# Exploring a minibinder against an Aerococcus ROK family protein

The surface covered by this 65-residue minibinder was an exposed strand edge on a ROK family protein from Aerococcus, flanked by helices that offered both nonpolar and charged side chains. The structures and binding effects described here were all computed, and none was measured.

Target sequence: MYSGYTIPAYQGSNFKQAIEADLGLPMSILNDVNAAAYGEFWLGDYASDASLICLTIGTGVGGAVLIDGKIHFGRKFSAGEVGYLPLGEDRFQDLASTTALCQSYAGLTGRDRVTGLDVFAAYQAGDAKADQAIGQFTSSLAQGLLPMIYLLNPDAIILGGGVMAQSDILLPKIKQALAEWIESDFFLPESIEAASLGNEAGRLGAVYHFLKEHPELSK

Starting binder: MKYRLRIERINGNWAVSLDGPDEDDPVFYIVFPGPIDLEELLEVLKEYLELFLDDLDPLSIDIDV

Computed backbone of the complex, before any changes:
Amino acid sequence: MYSGYTIPAYQGSNFKQAIEADLGLPMSILNDVNAAAYGEFWLGDYASDASLICLTIGTGVGGAVLIDGKIHFGRKFSAGEVGYLPLGEDRFQDLASTTALCQSYAGLTGRDRVTGLDVFAAYQAGDAKADQAIGQFTSSLAQGLLPMIYLLNPDAIILGGGVMAQSDILLPKIKQALAEWIESDFFLPESIEAASLGNEAGRLGAVYHFLKEHPELSK
Amino acid sequence: MKYRLRIERINGNWAVSLDGPDEDDPVFYIVFPGPIDLEELLEVLKEYLELFLDDLDPLSIDIDV
């Protein structure tokens, strides 16, 4: 449960203050989804004032929101918790996580346990049930993105998580699903891309955030 | 539940990731300024993370530098 877990955001402030008082030097702390978003923003081809929606698709769905080049943390440091958004009678992450994809295919095939690699290997082998599971997954992902697009009018959407290793398959399907549901192509962001930095995004983004907060230390 | 610390030097600063029970998904990133050496950084992390992790039912921590 991330809401009880967000005590680290407030404890992070206390943690930060205690260490800074002891060391006489500044420090920063940033959660993984926001850090990854800053990493992709910093080293990607985005205007310095770009607004972005960044999702991390894994066991659940994490989100980060950049407005005018800055992470929007929210009053309680919980902005971007889009996995909890309702989608029909479910939560967005119940339908559009890697866990959801694997459970869908397992259900369609009667298998007990299925990995993401299993699903995409079956898809490449022409398995109609894998195609169906991926179609449901990408449709749900697109449907969850729509309210975010209308609310935030972002310049770009960045999709991360291990499943995006399959972006050659997933991105066209996500874009097609968005086109079927969106009121007009006018509302689409300029780009929808897979995250490009892999496991380095968070570390680089955290350093970026620190440097922006402490420009005197960037040299 | 088992946490791991990874420590890297990036752009003259220390980027510390606190990895949660899934080794590939760090929970938080902490950045310390470059003047701190590694030994001092480790002492600070050990002291203050014990206070922080007590609220999370602390587990063993592996440091990977």

Each step made one or more mutations in the binder's best version so far, the parent sequence, and was compared with it.

## Step 1: Position 35

p.Pro35Glu left predicted affinity about the same. In this binder loop, proline had only grazed the target's Leu25, whereas glutamate packed against it. The binder's Ile36 lost its own contact with that leucine, so the gain may have been offset. The mutation was not kept.

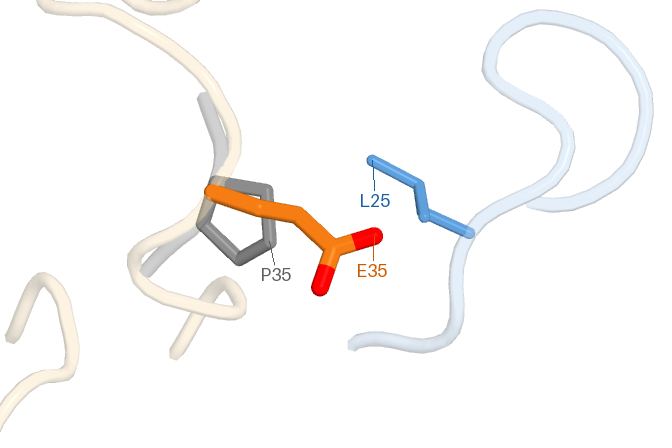
p.Pro35Glu beside target Leu25, with the old side chain gray, the new one orange and the target blue. These views use one predicted model apiece and draw its polar contacts as dashes; only those that persist from model to model count as bonds in the text.

## Step 2: Position 29

The predicted effect of p.Tyr29Phe was neutral, and the parent sequence stayed. On the binder's third strand, both rings packed against target Asp32, Ala35, Gly202, Arg203 and Ala206, with a backbone hydrogen bond to Leu30. The tyrosine hydroxyl apparently added little.

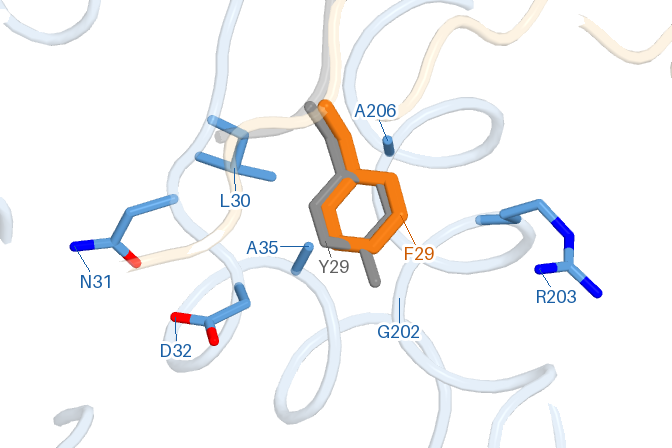
p.Tyr29Phe among target Leu30, Asp32, Ala35, Arg203 and Ala206.

## Step 3: Positions 26, 40 and 52

p.Pro26Tyr + p.Glu40Tyr + p.Phe52Ala underperformed in silico and was dropped. No reliable pose emerged. The binder's Pro26 and Glu40 had scarcely met the target, but its helical Phe52 had rested on target Phe15. Losing that aromatic packing was one possible cause.

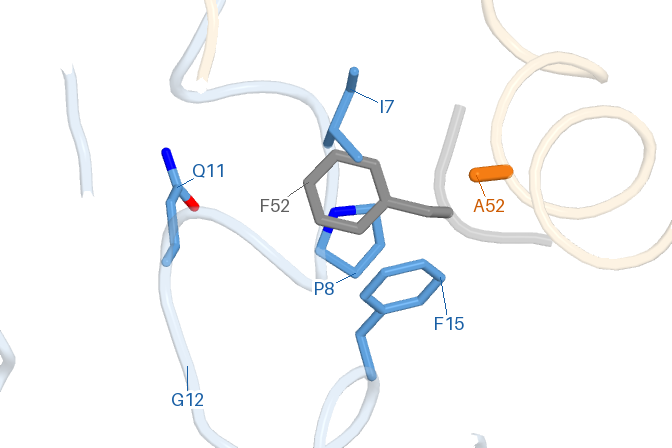
p.Phe52Ala near target Ile7, Pro8 and Phe15.

## Step 4: Positions 15, 31 and 55

Predicted affinity was lower with p.Ala15Lys + p.Val31Tyr + p.Asp55Glu, which was discarded. Its placement on the target was uncertain. The binder's Val31 had bonded to target Ser28 through the backbone and nestled against Ala206, Val207 and Phe210, where tyrosine may have been too bulky. Binder Ala15 and Asp55 had made little contact, though their replacements could also have mattered.

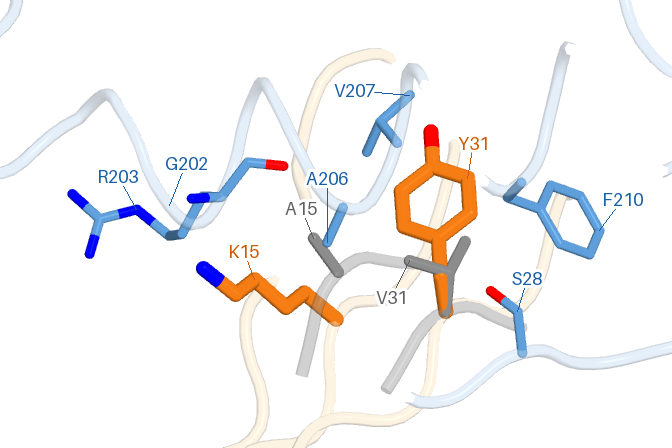
p.Val31Tyr and p.Ala15Lys, overlaid on the earlier design's pose, near target Ser28, Arg203, Val207 and Phe210.

## Step 5: Position 13

p.Asn13Leu had a positive predicted effect and became the parent sequence. On the binder's second strand, asparagine had touched target Phe210, and leucine reached Leu211 as well. A nonpolar side chain plausibly suited this greasy helix face better than an amide, although binder Val31 lost its packing on target Val207.

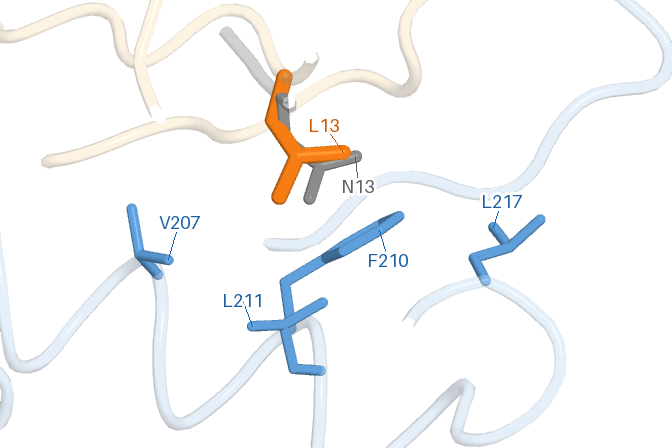
p.Asn13Leu near target Val207, Phe210, Leu211 and Leu217.

## Step 6: Positions 8, 29 and 32

p.Glu8Asp + p.Tyr29Gly + p.Phe32Val was far less likely to bind, by the model, and was rejected. The complex could not be placed with confidence. All these binder strand residues shrank: Glu8 had formed a salt bridge with target Arg203, Tyr29 had packed beside that arginine, and Phe32 had covered target Ile19, Leu23 and Met27. Glycine also tends to destabilize strands.

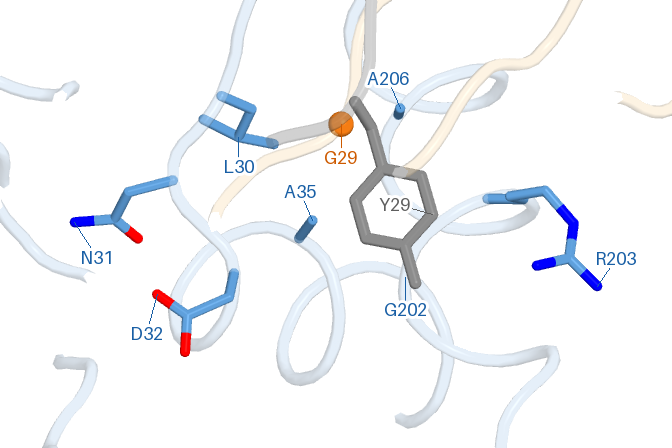
p.Tyr29Gly near target Leu30, Asp32, Ala35 and Arg203.

## Step 7: Positions 8, 25 and 32

With p.Glu8Gln + p.Asp25Glu + p.Phe32Tyr, predicted affinity was much lower, so the parent sequence remained. There was no dependable pose to inspect. The mutations removed the charge pairing with target Arg203, lengthened a loop residue that had hydrogen-bonded to target Ser3, and added a hydroxyl where binder Phe32 had met nonpolar residues. Their effects could not be separated.

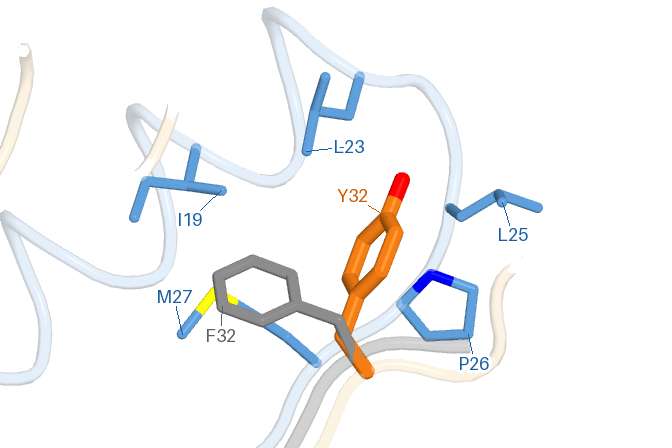
p.Phe32Tyr beside target Ile19, Leu23 and Met27.

## Step 8: Positions 13 and 29

p.Leu13Ala + p.Tyr29Gln outperformed the parent sequence in silico and replaced it. Alanine gave up leucine's packing on target Phe210 and Leu211. Glutamine kept the backbone bond to target Leu30, lost contact with Ala206 and hydrogen-bonded to Asp32, a natural partner for an amide. Elsewhere, binder Arg6 gained a salt bridge to target Glu200, and binder Ser17 a hydrogen bond to target Arg203. These polar contacts may have outweighed the lost packing, but neither mutation was tested alone.

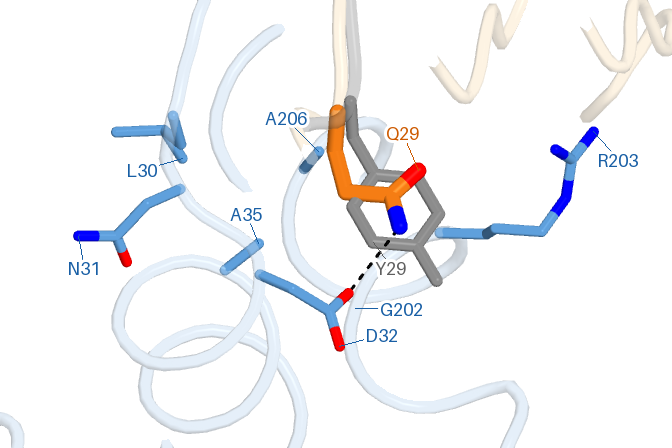
p.Tyr29Gln among target Leu30, Asp32, Ala35 and Arg203.

## Step 9: Position 26

The predicted effect of p.Pro26Thr was negative, and proline stayed. Threonine packed on target Asp32 but lacked the backbone hydrogen bond that proline had made to target Tyr5. Binder Arg6 also lost its salt bridge. Proline's rigidity may have held this loop in a useful shape.

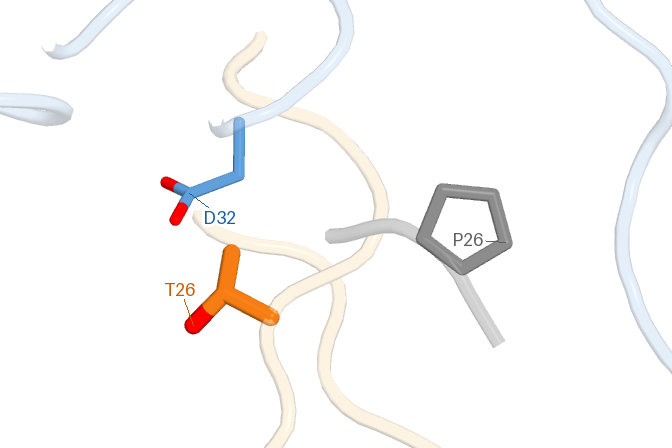
p.Pro26Thr beside target Asp32, with the old binder overlaid on the new pose.

## Step 10: Positions 52 and 53

p.Phe52Tyr + p.Leu53Phe was inferior by the score and was set aside. Tyrosine preserved the contacts with target Asn14 and Phe15. In the adjoining binder loop, however, Leu53 had packed on target Tyr5 and Ile7, while phenylalanine found no stable partner, making it the likelier cause.

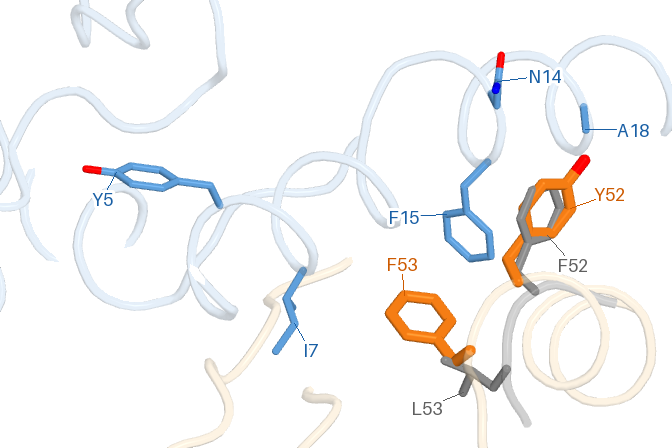
p.Phe52Tyr and p.Leu53Phe near target Tyr5, Ile7, Asn14 and Phe15.

## Step 11: Positions 11 and 24

p.Asn11Glu + p.Asp24Asn performed about as well as the parent sequence in silico and was not adopted. Both sat in binder loops with little previous contact. Glutamate packed on and hydrogen-bonded to target Tyr208, while asparagine just brushed target Thr59. An exposed hydrogen bond competes with water, which may explain the lack of benefit.

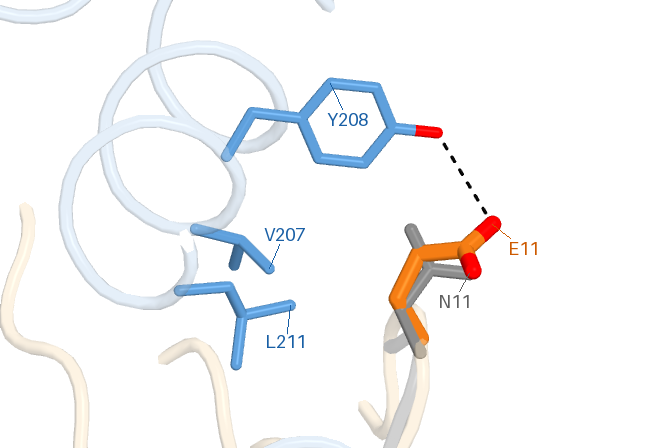
p.Asn11Glu near target Val207, Tyr208 and Leu211.

## Step 12: Positions 8 and 15

By the model, p.Glu8Trp + p.Ala15Pro was less likely to bind, and it went no further. Tryptophan traded the salt bridge with target Arg203 for packing. Proline packed on target Arg203 and Val207 but lost alanine's backbone hydrogen bond to the arginine. It also fits poorly in strands, so it may have distorted the binder's sheet.

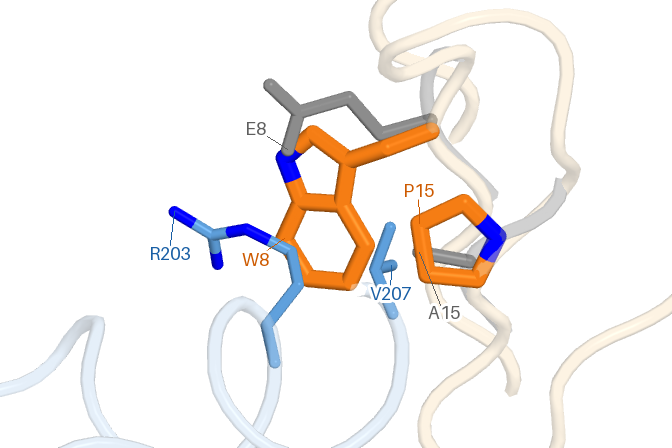
p.Ala15Pro and p.Glu8Trp beside target Arg203 and Val207.

## Step 13: Positions 28, 40 and 48

p.Phe28Ser + p.Glu40Lys + p.Tyr48Arg had a strongly negative predicted effect and was rejected. The binder's Phe28 had spanned target Tyr5, Pro8, Ile29 and Asn31, whereas serine reached only Ile29. In the binder helix, Lys40 remained peripheral, and Arg48 kept most of tyrosine's packing while swapping a hydrogen bond to target Asp22 for a salt bridge. Losing the Phe28 ring was a plausible contributor.

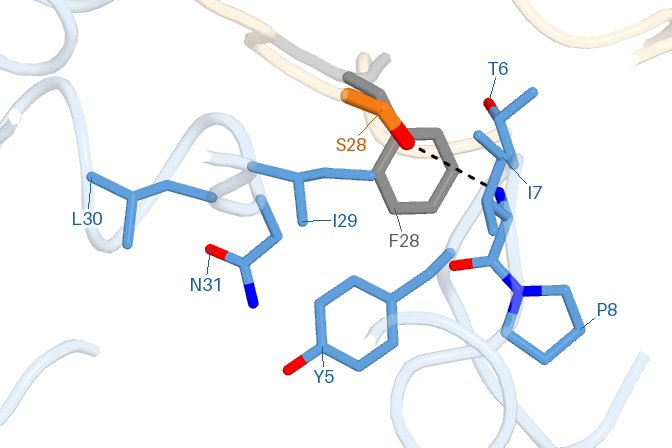
p.Phe28Ser near target Tyr5, Pro8, Ile29 and Asn31.

## Step 14: Position 40

On its own, p.Glu40Lys gave lower predicted affinity, so glutamate stayed. Both side chains merely skimmed target Leu23, leaving the result unexplained by local contacts. Binder Arg6 did lose its hold on target Glu200 and Arg203. The decline was smaller than in step 13, suggesting that the other mutations there had added to the damage.

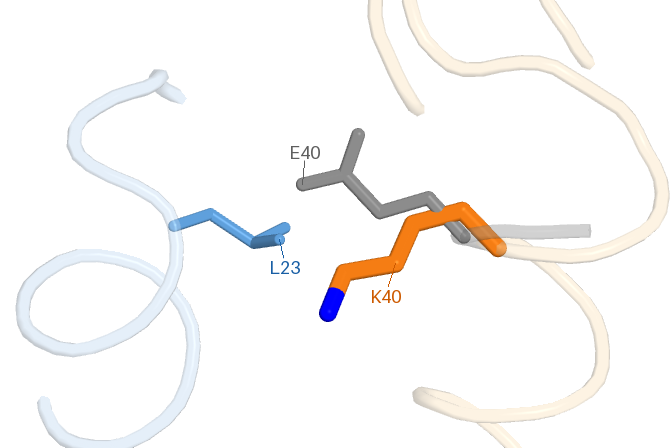
p.Glu40Lys near target Leu23.

## Step 15: Positions 3, 24 and 40

p.Tyr3Phe + p.Asp24Glu + p.Glu40Asp underperformed the parent sequence in silico and was dropped. Binder position 3, on the first strand, still packed on target Tyr5, and neither new acidic residue made lasting contact. Binder Arg6 and Ser17 lost their polar links to the target, but no local change clearly explained why.

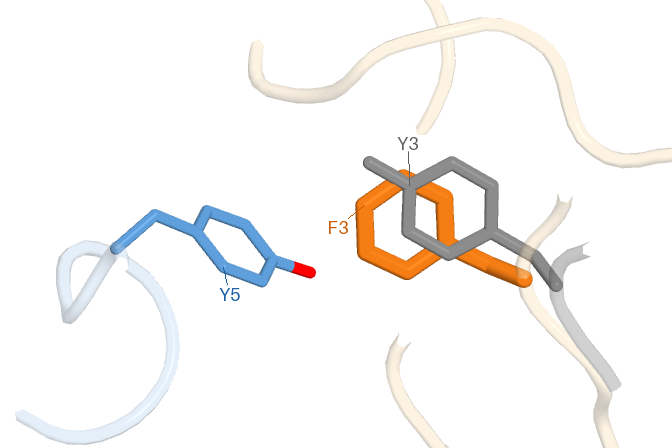
p.Tyr3Phe beside target Tyr5.

## Step 16: Positions 25, 28 and 47

Predicted affinity was far lower for p.Asp25Ser + p.Phe28Ile + p.Glu47Pro, which was discarded. No trustworthy pose was found. The binder's Asp25 and Phe28 had both packed on target Tyr5, and both were replaced with smaller residues. Proline removed a like charge near target Asp22 but may have broken the binder helix.

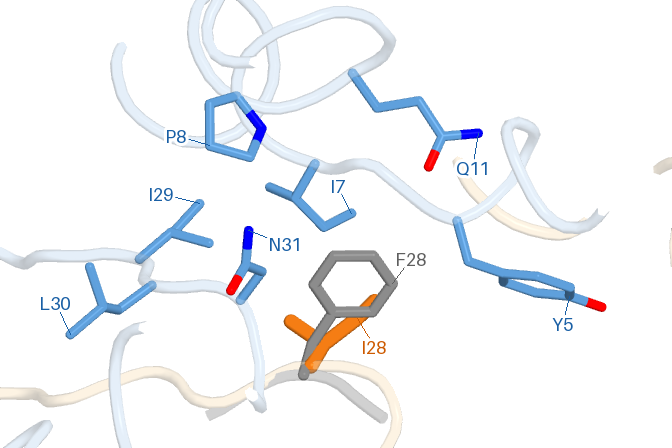
p.Phe28Ile near target Tyr5, Pro8, Ile29 and Asn31.

## Step 17: Positions 8, 30 and 35

p.Glu8Thr + p.Ile30Met + p.Pro35His was superior by the score and became the parent sequence. On the third strand, isoleucine had packed on target Ile29, and the longer, flexible methionine also reached Phe15 and Met27. Histidine added contact with target Leu25. Threonine gave up the salt bridge to target Arg203 but removed a like charge near Glu200, and binder Arg6 lost its bridge too. Broader packing may have compensated, though no single mutation could be credited.

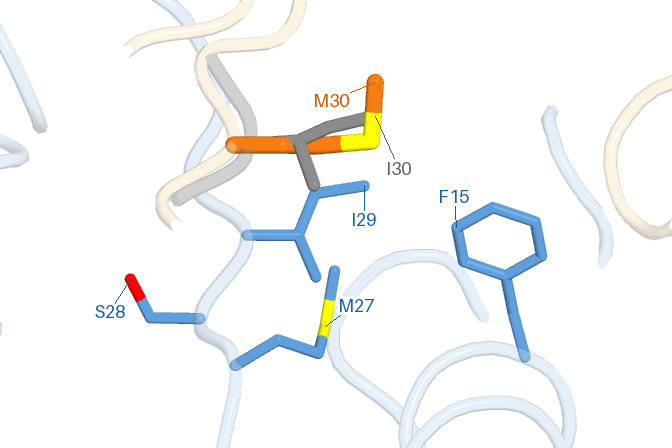
p.Ile30Met among target Phe15, Met27 and Ile29.

## Step 18: Position 53

p.Leu53Gln made binding much less likely, by the model, and leucine was retained. Leucine had packed on target Ile7, whereas glutamine made no consistent contact, and binder Phe52 lost touch with target Asn14. Together with step 10, this suggested that the site needed leucine's shape as well as its nonpolar character.

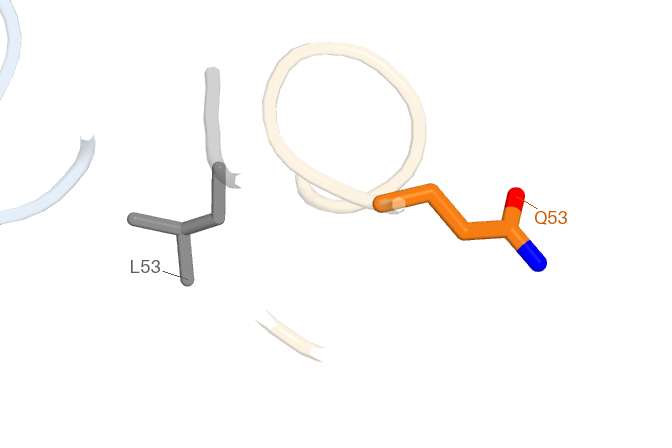
p.Leu53Gln, with the old binder overlaid on the new pose and no target residue close enough to draw.

## What the predictions favored

The best design came from step 17 and carried p.Glu8Thr + p.Asn13Ala + p.Tyr29Gln + p.Ile30Met + p.Pro35His. It far outperformed the starting binder in silico, with a confidently modelled interface.

Final binder: MKYRLRITRINGAWAVSLDGPDEDDPVFQMVFPGHIDLEELLEVLKEYLELFLDDLDPLSIDIDV

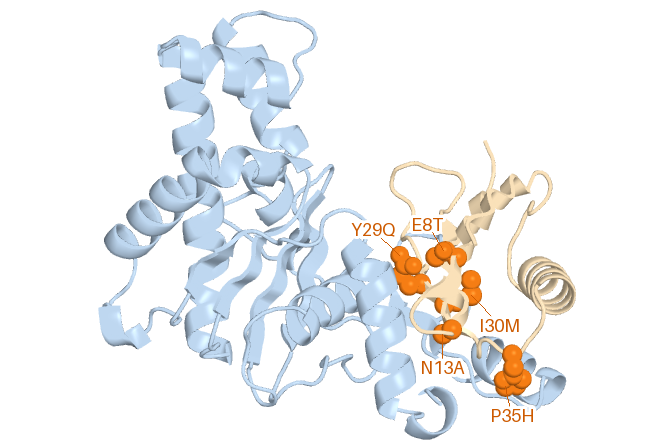
The final complex, with the target pale blue, the binder pale orange and side chains that differ from the start as orange spheres.

The predictions favored a binder strand paired with the target's exposed edge, with binder Val27, Gln29 and Val31 bonding through the backbone to target Asp32, Leu30 and Ser28, respectively. Glutamine at position 29 also offered a hydrogen bond to the aspartate.

Around that strand, they favored nonpolar packing. Binder Phe28 covered target Tyr5 and Ile29, while binder Met30, Phe32, Tyr48 and Phe52 shared the patch formed by target Phe15, Ile19, Leu23 and Met27. Binder Leu53 supplied an aliphatic partner for target Ile7, and binder Ile10 and Val31 met the target helix around Val207. Salt bridges to target Glu200 and Arg203 appeared dispensable.

The clearest mutations to avoid, by the model, were glutamine at binder position 53, threonine at 26 and lysine at 40. Shrinking the aromatics at 28, 32 or 52, enlarging Val31, and putting proline or glycine into strands or the helix also looked unfavorable, although those changes were tested only in combinations.